# Tuning a nanobody against an L,D-transpeptidase domain

The binder covers a patch of helix, strands and loops on an L,D-transpeptidase catalytic domain from Bacillota. It is a nanobody, gripping with its framework and CDR loops, and both chains are numbered sequentially. The structures here are modeled, so every effect on binding is a prediction rather than a measurement.

Target: MTLWIDVAVNKKQLTLYDASVVIKRYPIAVGKDLTPTPTGNYMIVNKEENPGGPYGDMWLGLSKPHYGIHGTSDPSSIGKEASLGCIRMQNKDVVELSSYVPLGTNVYIHK

Starting nanobody: QVQLQESGGGLVQPGGSLRLSCAASGTTISLFANGWYRQAPGKERELVASITVLNYTSYAESVEGRFTISRDNVKNTLYLQMNSLKPEDTAMYYCRDLFTSSWGQGTQVTVSS

In silico complex, binder last:
């Protein structure tokens, strides 16, 4: 499996790769200064459709407990340091991303 | 075990059309995202089009509006309809199941200038 996800916290950008080839880029919200999005190498370990509330239309759980890539009830937050550490996406974007990637897809989070 | 067989390439005049096919075995293409890639001489392999399990499609900017990816789940076959072909589209074209690392042998598309 050569699919992986790159999360650039400072750029507020998530990129889906197939090895070195870009498939899609998405704008994201990241954690606030006091609740930063954790850098590191993780993987997607679960998915939940329509989790509701602040999570919007999709939750993609990371191998770091309590962290995920998810939708939003506040689309205006995308592009900002607005979360408590999770990665937020527009609902249409996270649904599309979830349809590309299986469980076990690597997620690399960096500044 | 996964095998992908591309076909439908050939020599075509600018403005012409071709339909590429990718017959798959050892996998069910509807279960995963699929893609068409191309590699021109002296260039890196690039993604041309992709389709997800929910039928979201995406295209390289250079082919958007001219190429259409689709699949036939009954025939387990991925397609690329290429219209309004340009000399810049000349390349070896490959299909790929994005779940596995497998590549097909490719099919050559040559657009005469």
């Amino acid at each position: 499996m050569t699919l992986w996800i790159d999360v650039a916290v400072n750029k507020k950008q998530l990129t889906l790769y197939d090895a070195s080839v870009v498939i899609k880029r998405y704008p994201i919200a990241v954690g606030k200064d006091l609740t930063p999005t954790p850098t590191g190498n993780y993987m997607i370990v679960n998915k939940e459709e329509n989790p509701g509330g602040p999570y919007g239309d999709m939750w993609l759980g990371l191998s770091k407990p309590h962290y995920g890539i998810h939708g939003t009830s506040d689309p205006s937050s995308i592009g900002k340091e607005a979360s408590l550490g999770c990665i937020r996406m527009q609902n249409k974007d996270v649904v599309e991303l979830s349809s590309y990637v299986p469980l076990g897809t690597n997620v690399y989070i960096h500044k | 075990q996964v095998q992908l067989q591309e076909s439908g390439g050939g020599l075509v005049q600018p403005g012409g059309s071709l339909r590429l096919s990718c017959a798959a075995s050892g996998t069910t293409i509807s279960l995963f995202a699929n893609g068409w890639y191309r590699q021109a001489p002296g260039k890196e392999r690039e993604l041309v089009a992709s389709i997800t399990v929910l039928n979201y499609t995406s295209y390289a900017e250079s082919v958007e509006g001219r190429f259409t990816i689709s699949r036939d789940n009954v025939k387990n076959t991925l397609y690329l309809q290429m219209n309004s072909l340009k000399p810049e589209d000349t390349a070896m074209y490959y299909c790929r199941d994005l779940f596995t690392s497998s590549w097909g042998q490719g099919t050559q598309v040559t657009v005469s200038s």

Each mutant is built on the running best and compared with it.

1. What do S50D and S101A do together? The binder's Ser50, in CDR2, hydrogen-bonds to target Tyr100, while its Ser101, in CDR3, grazes target Met1 and Thr2. Result: predicted affinity is lower, with no reliable pose. A charge may be poorly accommodated beside that tyrosine, though either mutation could be responsible.

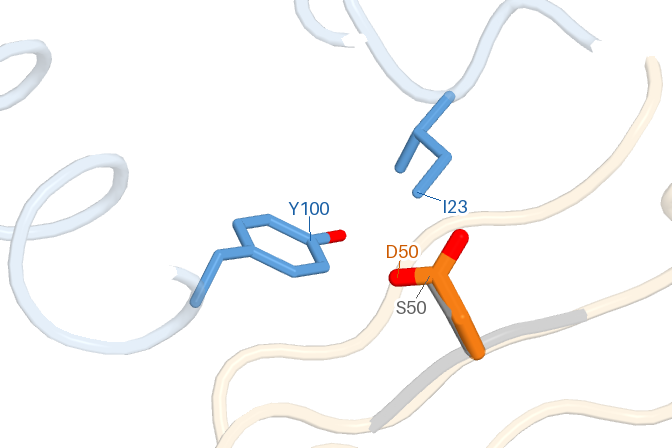
S50D near target Ile23 and Tyr100, with the old side chain gray, the new one orange and target residues blue. Only one of the repeated predictions is pictured each time, with dashes for its possible hydrogen bonds; the text counts only contacts that most of the models share.

2. How about S50I with T52N? Besides Ser50, this changes CDR2's Thr52, which hydrogen-bonds to target Ser99 and packs against it and Tyr100. Result: the mutant scores below the running best and has no dependable placement. Isoleucine cannot make the serine's hydrogen bond, and asparagine may fit the neighboring spot poorly.

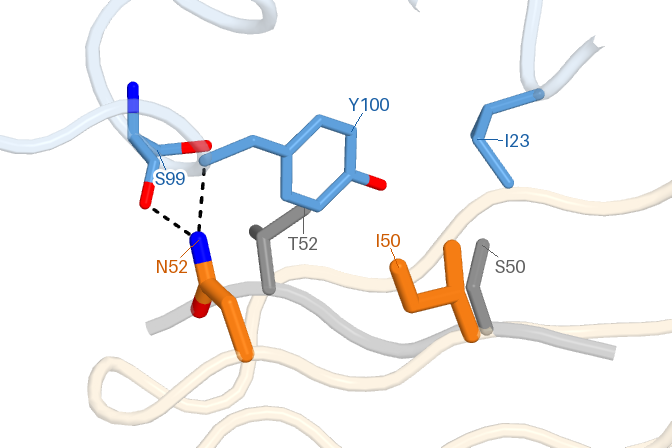
T52N and S50I beside target Ile23, Ser99 and Tyr100.

3. Does L31S matter? The binder's Leu31, in CDR1, has no lasting contact with the target. Result: predicted affinity is higher, and L31S is kept. The serine makes no steady contact either, so the interface does not explain the gain.

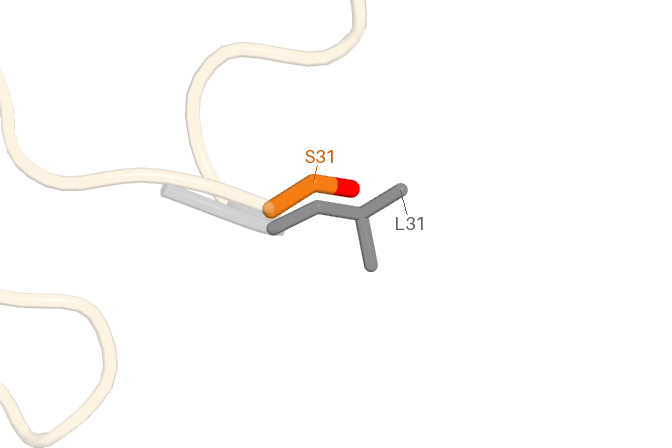
L31S, with no target residue close enough to draw.

4. What happens with S50F, Y56Q and L98F? On the binder, Ser50 bonds to target Tyr100, Tyr56 in CDR2 rests on target Val95 and Glu96, and Leu98 in CDR3 brushes target Leu3, Asp18 and Ile23. Result: this mutant scores far below the running best. Its pose is uncertain, perhaps because the new phenyl rings crowd the interface.

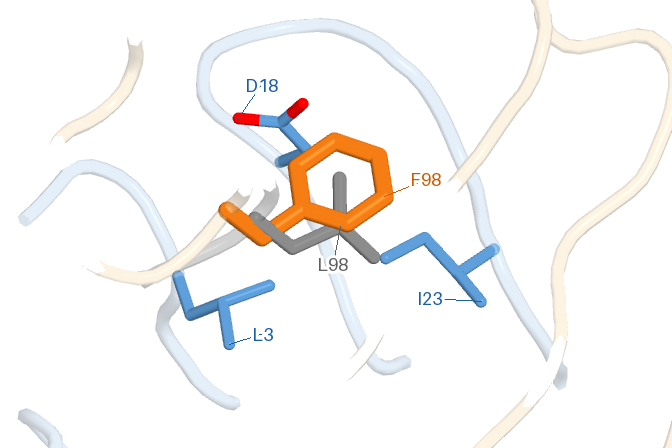
L98F near target Leu3, Asp18 and Ile23.

5. How do L54R and Y56S fare? These CDR2 residues lie against the target's helix, Leu54 on Ser99 and Tyr56 on Val95 and Glu96. Result: predicted affinity is lower. Without a trustworthy pose, it is unclear what the arginine and serine touch.

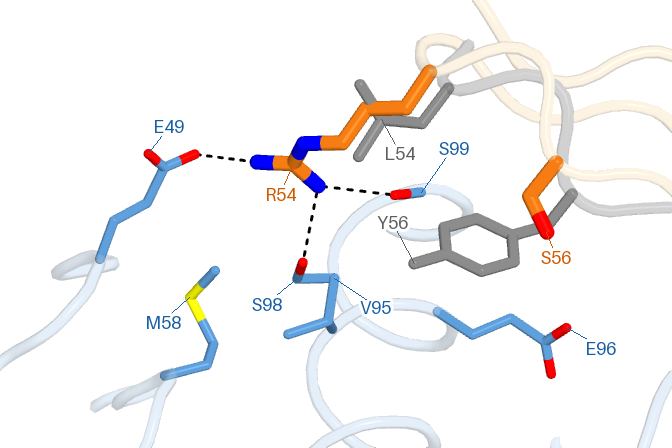
L54R and Y56S near target Glu49, Val95, Glu96 and Ser99.

6. And T52G with S58F? The binder's Thr52 bonds to target Ser99 and packs on Tyr100, while its Ser58, also in CDR2, skims target Ile23, Lys24 and Tyr100. Result: predicted affinity is much lower, and no clear pose emerges. Glycine removes a hydrogen-bonding hydroxyl, and phenylalanine may be too large for the serine's place.

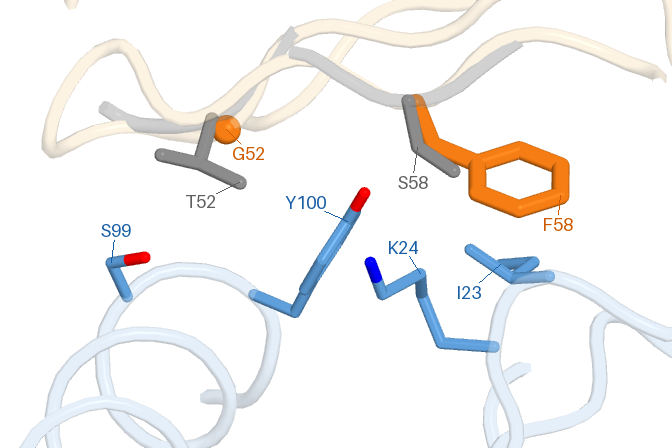
S58F and T52G near target Ile23, Lys24, Ser99 and Tyr100.

7. What about L54R with F99Y? The binder's Leu54 leans on target Ser99, and its Phe99, in CDR3, lies against target Met1 and Pro102. Result: the pair scores below the running best. The placement is unreliable, leaving no contacts to explain the loss.

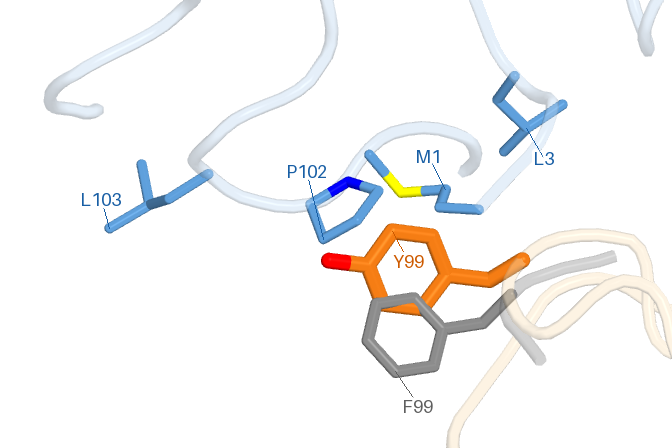
F99Y near target Met1, Leu3 and Pro102.

8. What if L54R and Y56S come with S101G? The binder's Leu54 and Tyr56 pack on the target's helix, and its Ser101 grazes target Met1 and Thr2. Result: predicted affinity is higher, and all three are carried forward. Arg54 forms a salt bridge with target Glu49 while still packing on Ser99, and Ser56 hydrogen-bonds to target Glu96. Only S101G separates this from mutant 5, so it tips the balance here. Because the glycine merely brushes target Thr2, it may act by letting CDR3 bend more freely.

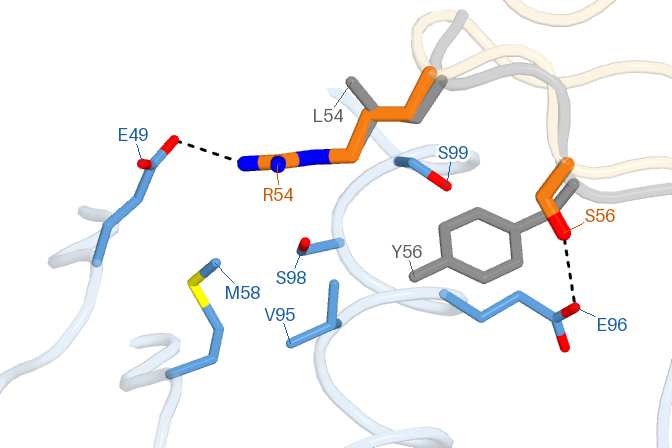
L54R and Y56S with target Glu49, Val95, Glu96 and Ser99.

9. What follows from R54E and S56G? The binder's Arg54 pairs with target Glu49, and its Ser56 bonds to target Glu96. Result: the mutant falls far below the running best, with no convincing pose. Glutamate would probably repel Glu49, and glycine has no hydroxyl to offer Glu96.

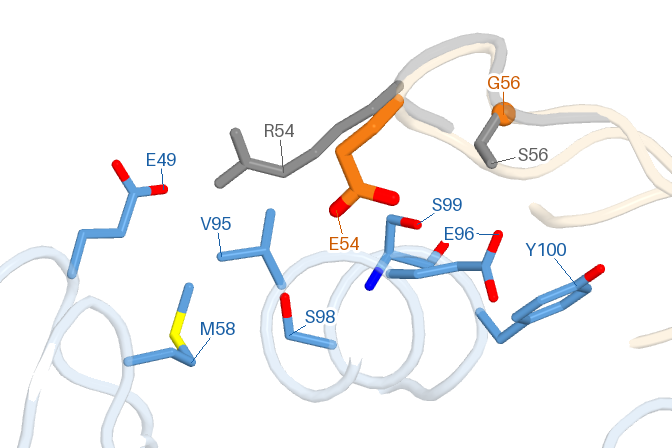
R54E and S56G near target Glu49, Glu96 and Ser99.

10. How does CDR3 take L98M and F99I? Its Leu98 packs on target Leu3, and its Phe99 on target Met1 and Pro102. Result: predicted affinity is lower. Met98 contacts target Leu3 and Tyr100 and makes a backbone hydrogen bond to Thr2, and the binder's Ser50 now packs on Tyr100. However, Ile99 keeps only Pro102, and the binder's Ser56 loses its bond to target Glu96. Those losses may outweigh the gains.

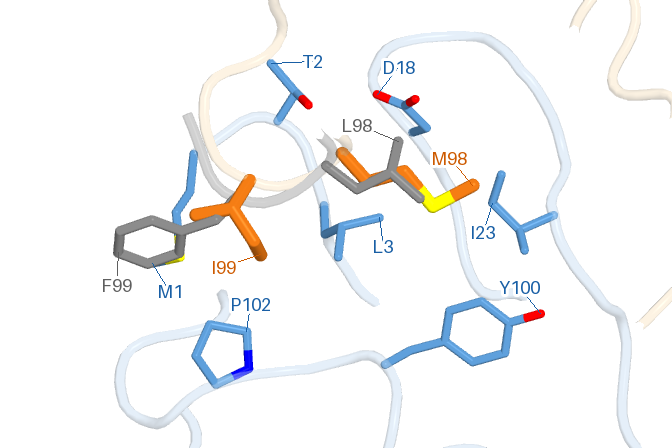
L98M and F99I among target Met1, Thr2, Leu3, Tyr100 and Pro102.

11. What comes of R54K, L98P and F99Y? The binder's Arg54 bridges to target Glu49, while its Leu98 and Phe99 cover target Leu3, Met1 and Pro102. Result: predicted affinity is far lower and the pose doubtful. Lysine preserves the charge, so a plausible suspect is proline, which constrains the backbone, but the effects cannot be separated.

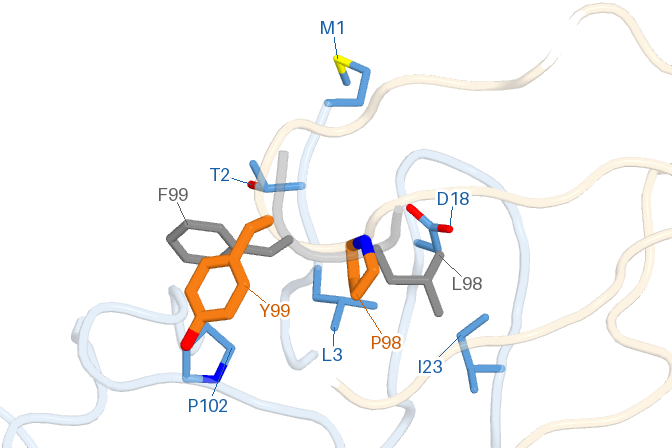
F99Y and L98P near target Met1, Thr2, Leu3 and Pro102.

12. What does R54D do alone? The binder's arginine pairs with target Glu49 and rests on Ser99. Result: this single mutant scores well below the running best and lacks a credible pose. As in mutant 9, an acid replaces the salt-bridge partner, suggesting repulsion from Glu49.

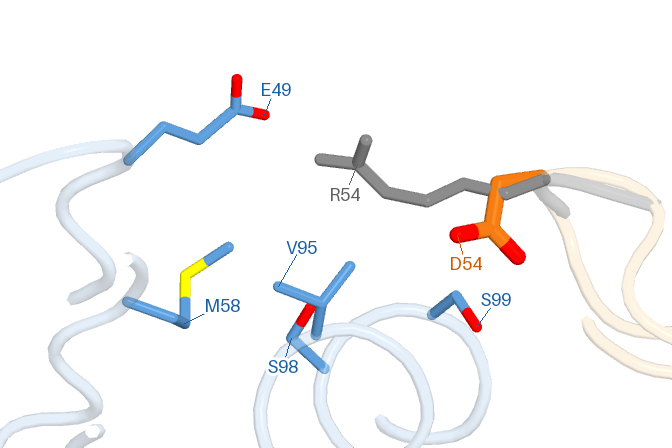
R54D near target Glu49 and Ser99.

13. How do S50K and S58D play out? The binder's Ser50 bonds to target Tyr100, and its Ser58 lightly touches target Ile23, Lys24 and Tyr100. Result: predicted affinity is much lower, with no settled placement. Although aspartate could in principle pair with Lys24, putting charges against isoleucine and tyrosine probably costs them favorable contact with water.

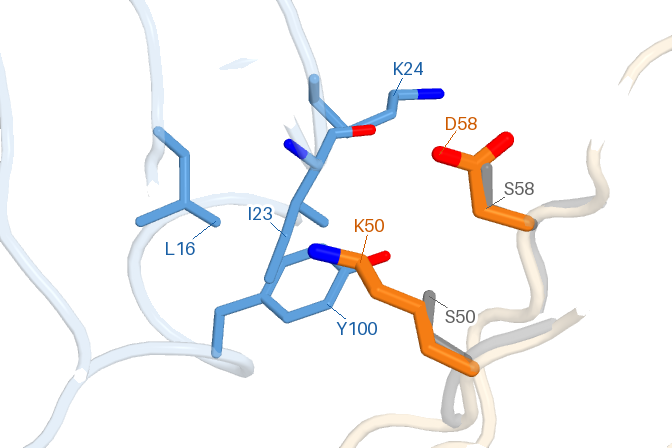
S50K and S58D near target Ile23, Lys24 and Tyr100.

14. What about R54S with F99N? This replaces the binder's Arg54, partner of target Glu49, and its Phe99, which covers target Met1 and Pro102. Result: predicted affinity is about the same, so the running best stays. Ser54 hydrogen-bonds to target Ser99, while Asn99 only skims its neighbors. The binder's Arg96 loses a hydrogen bond to target Thr2, and its Leu98 gains one involving the backbone. The new bonds may compensate, and the salt bridge appears dispensable.

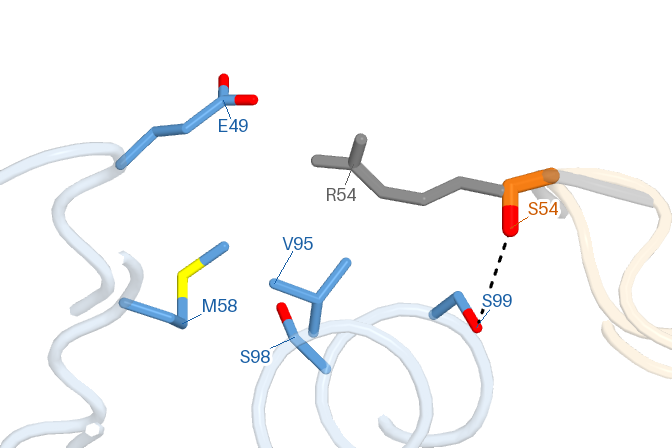
R54S near target Glu49 and Ser99.

15. And S58G with F99D? The binder's Ser58 brushes target Ile23, Lys24 and Tyr100, and its Phe99 sits on target Met1 and Pro102. Result: the pair scores far below the running best, without a reliable pose. Asparagine was tolerated at binder position 99, so aspartate's charge in this nonpolar spot may be the trouble, though the glycine could contribute.

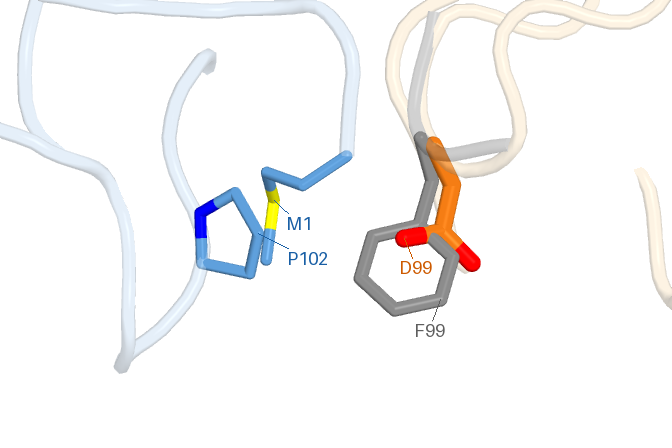
F99D near target Met1 and Pro102.

16. What if T52S and S58T shift a methyl group within CDR2? Thr52 engages target Ser99 and Tyr100, while Ser58 just reaches target Ile23, Lys24 and Tyr100. Result: predicted affinity is higher, and both mutations stay. Ser52 preserves the threonine's contacts, and Thr58 packs on target Lys24. The binder's Ser56 trades its bond to target Glu96 for a backbone hydrogen bond to Tyr100, and its Phe99 bonds backbone to backbone with target Met1. The small size changes may let the loop seat more snugly.

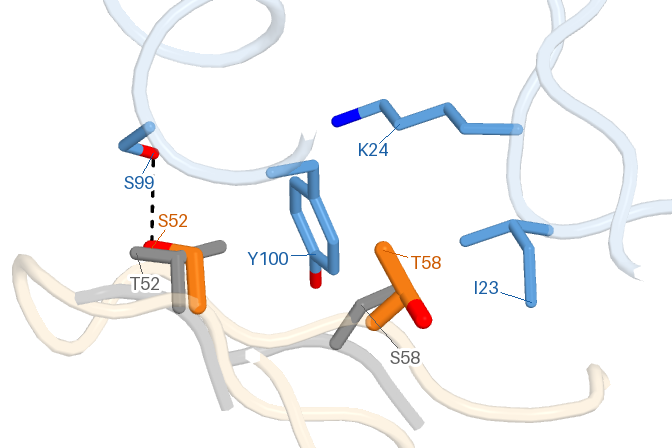
T52S and S58T beside target Ile23, Lys24, Ser99 and Tyr100.

17. How do F32T and F99Y combine? CDR1's Phe32 has no steady target contact, while CDR3's Phe99 packs on target Met1 and Pro102 and shares a backbone bond with Met1. Result: this mutant scores above the running best and replaces it. Thr32 makes no lasting contact either, but Tyr99 packs on target Leu3, Tyr100 and Pro102 and hydrogen-bonds to Tyr100's backbone. The binder's Ala33 and Val53 lose their packing on the helix. Since F99Y also appears in mutants 7 and 11, any benefit probably depends on the accompanying residues.

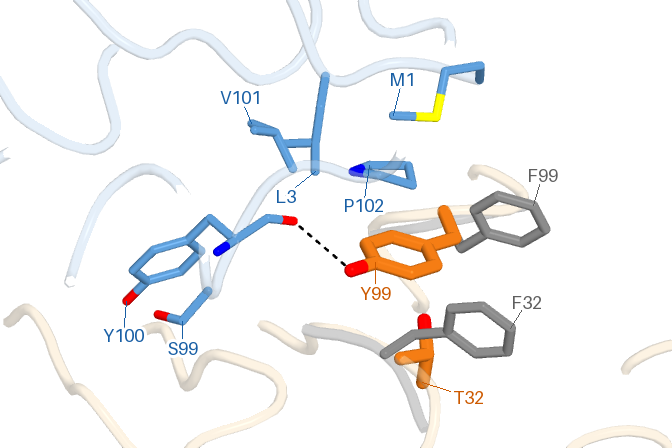
F99Y and F32T, with target Met1, Leu3, Tyr100 and Pro102.

The overall best is mutant 17, carrying L31S, F32T, T52S, L54R, Y56S, S58T, F99Y and S101G. Its modeled interface is confident, and its predicted affinity is far higher than the starting nanobody's.

Final nanobody: QVQLQESGGGLVQPGGSLRLSCAASGTTISSTANGWYRQAPGKERELVASISVRNSTTYAESVEGRFTISRDNVKNTLYLQMNSLKPEDTAMYYCRDLYTGSWGQGTQVTVSS

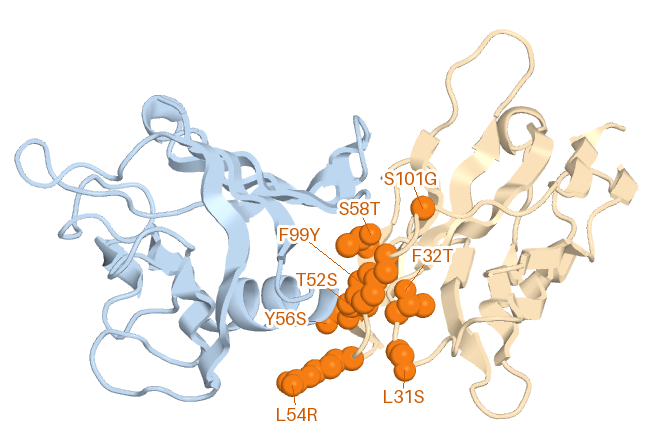
The final complex, with the target pale blue, the binder pale orange and changed side chains as orange spheres.

## What this target wants

The predictions favor small hydroxyl side chains against the target's helix and neighboring strand: binder Ser50 and Ser52 bonding to target Tyr100 and Ser99, Ser56 by target Glu96, and Thr58 on target Lys24. Binder position 54 suits arginine facing target Glu49, with serine a possible alternative.

In CDR3, the models favor Leu98 and Tyr99 over the target's nonpolar Leu3 and Pro102, with glycine at binder position 101. The binder's Tyr37 and Arg96, which hold target Asp18, and its Leu47, on target Ile23, also carry the interface but are never varied.

The clearest thing to avoid, by these predictions, is an acid at binder position 54. Replacing the binder's Ser50, putting bulk or charge at 58, proline at 98 or aspartate at 99 also looks unfavorable, although each is tested only alongside other mutations.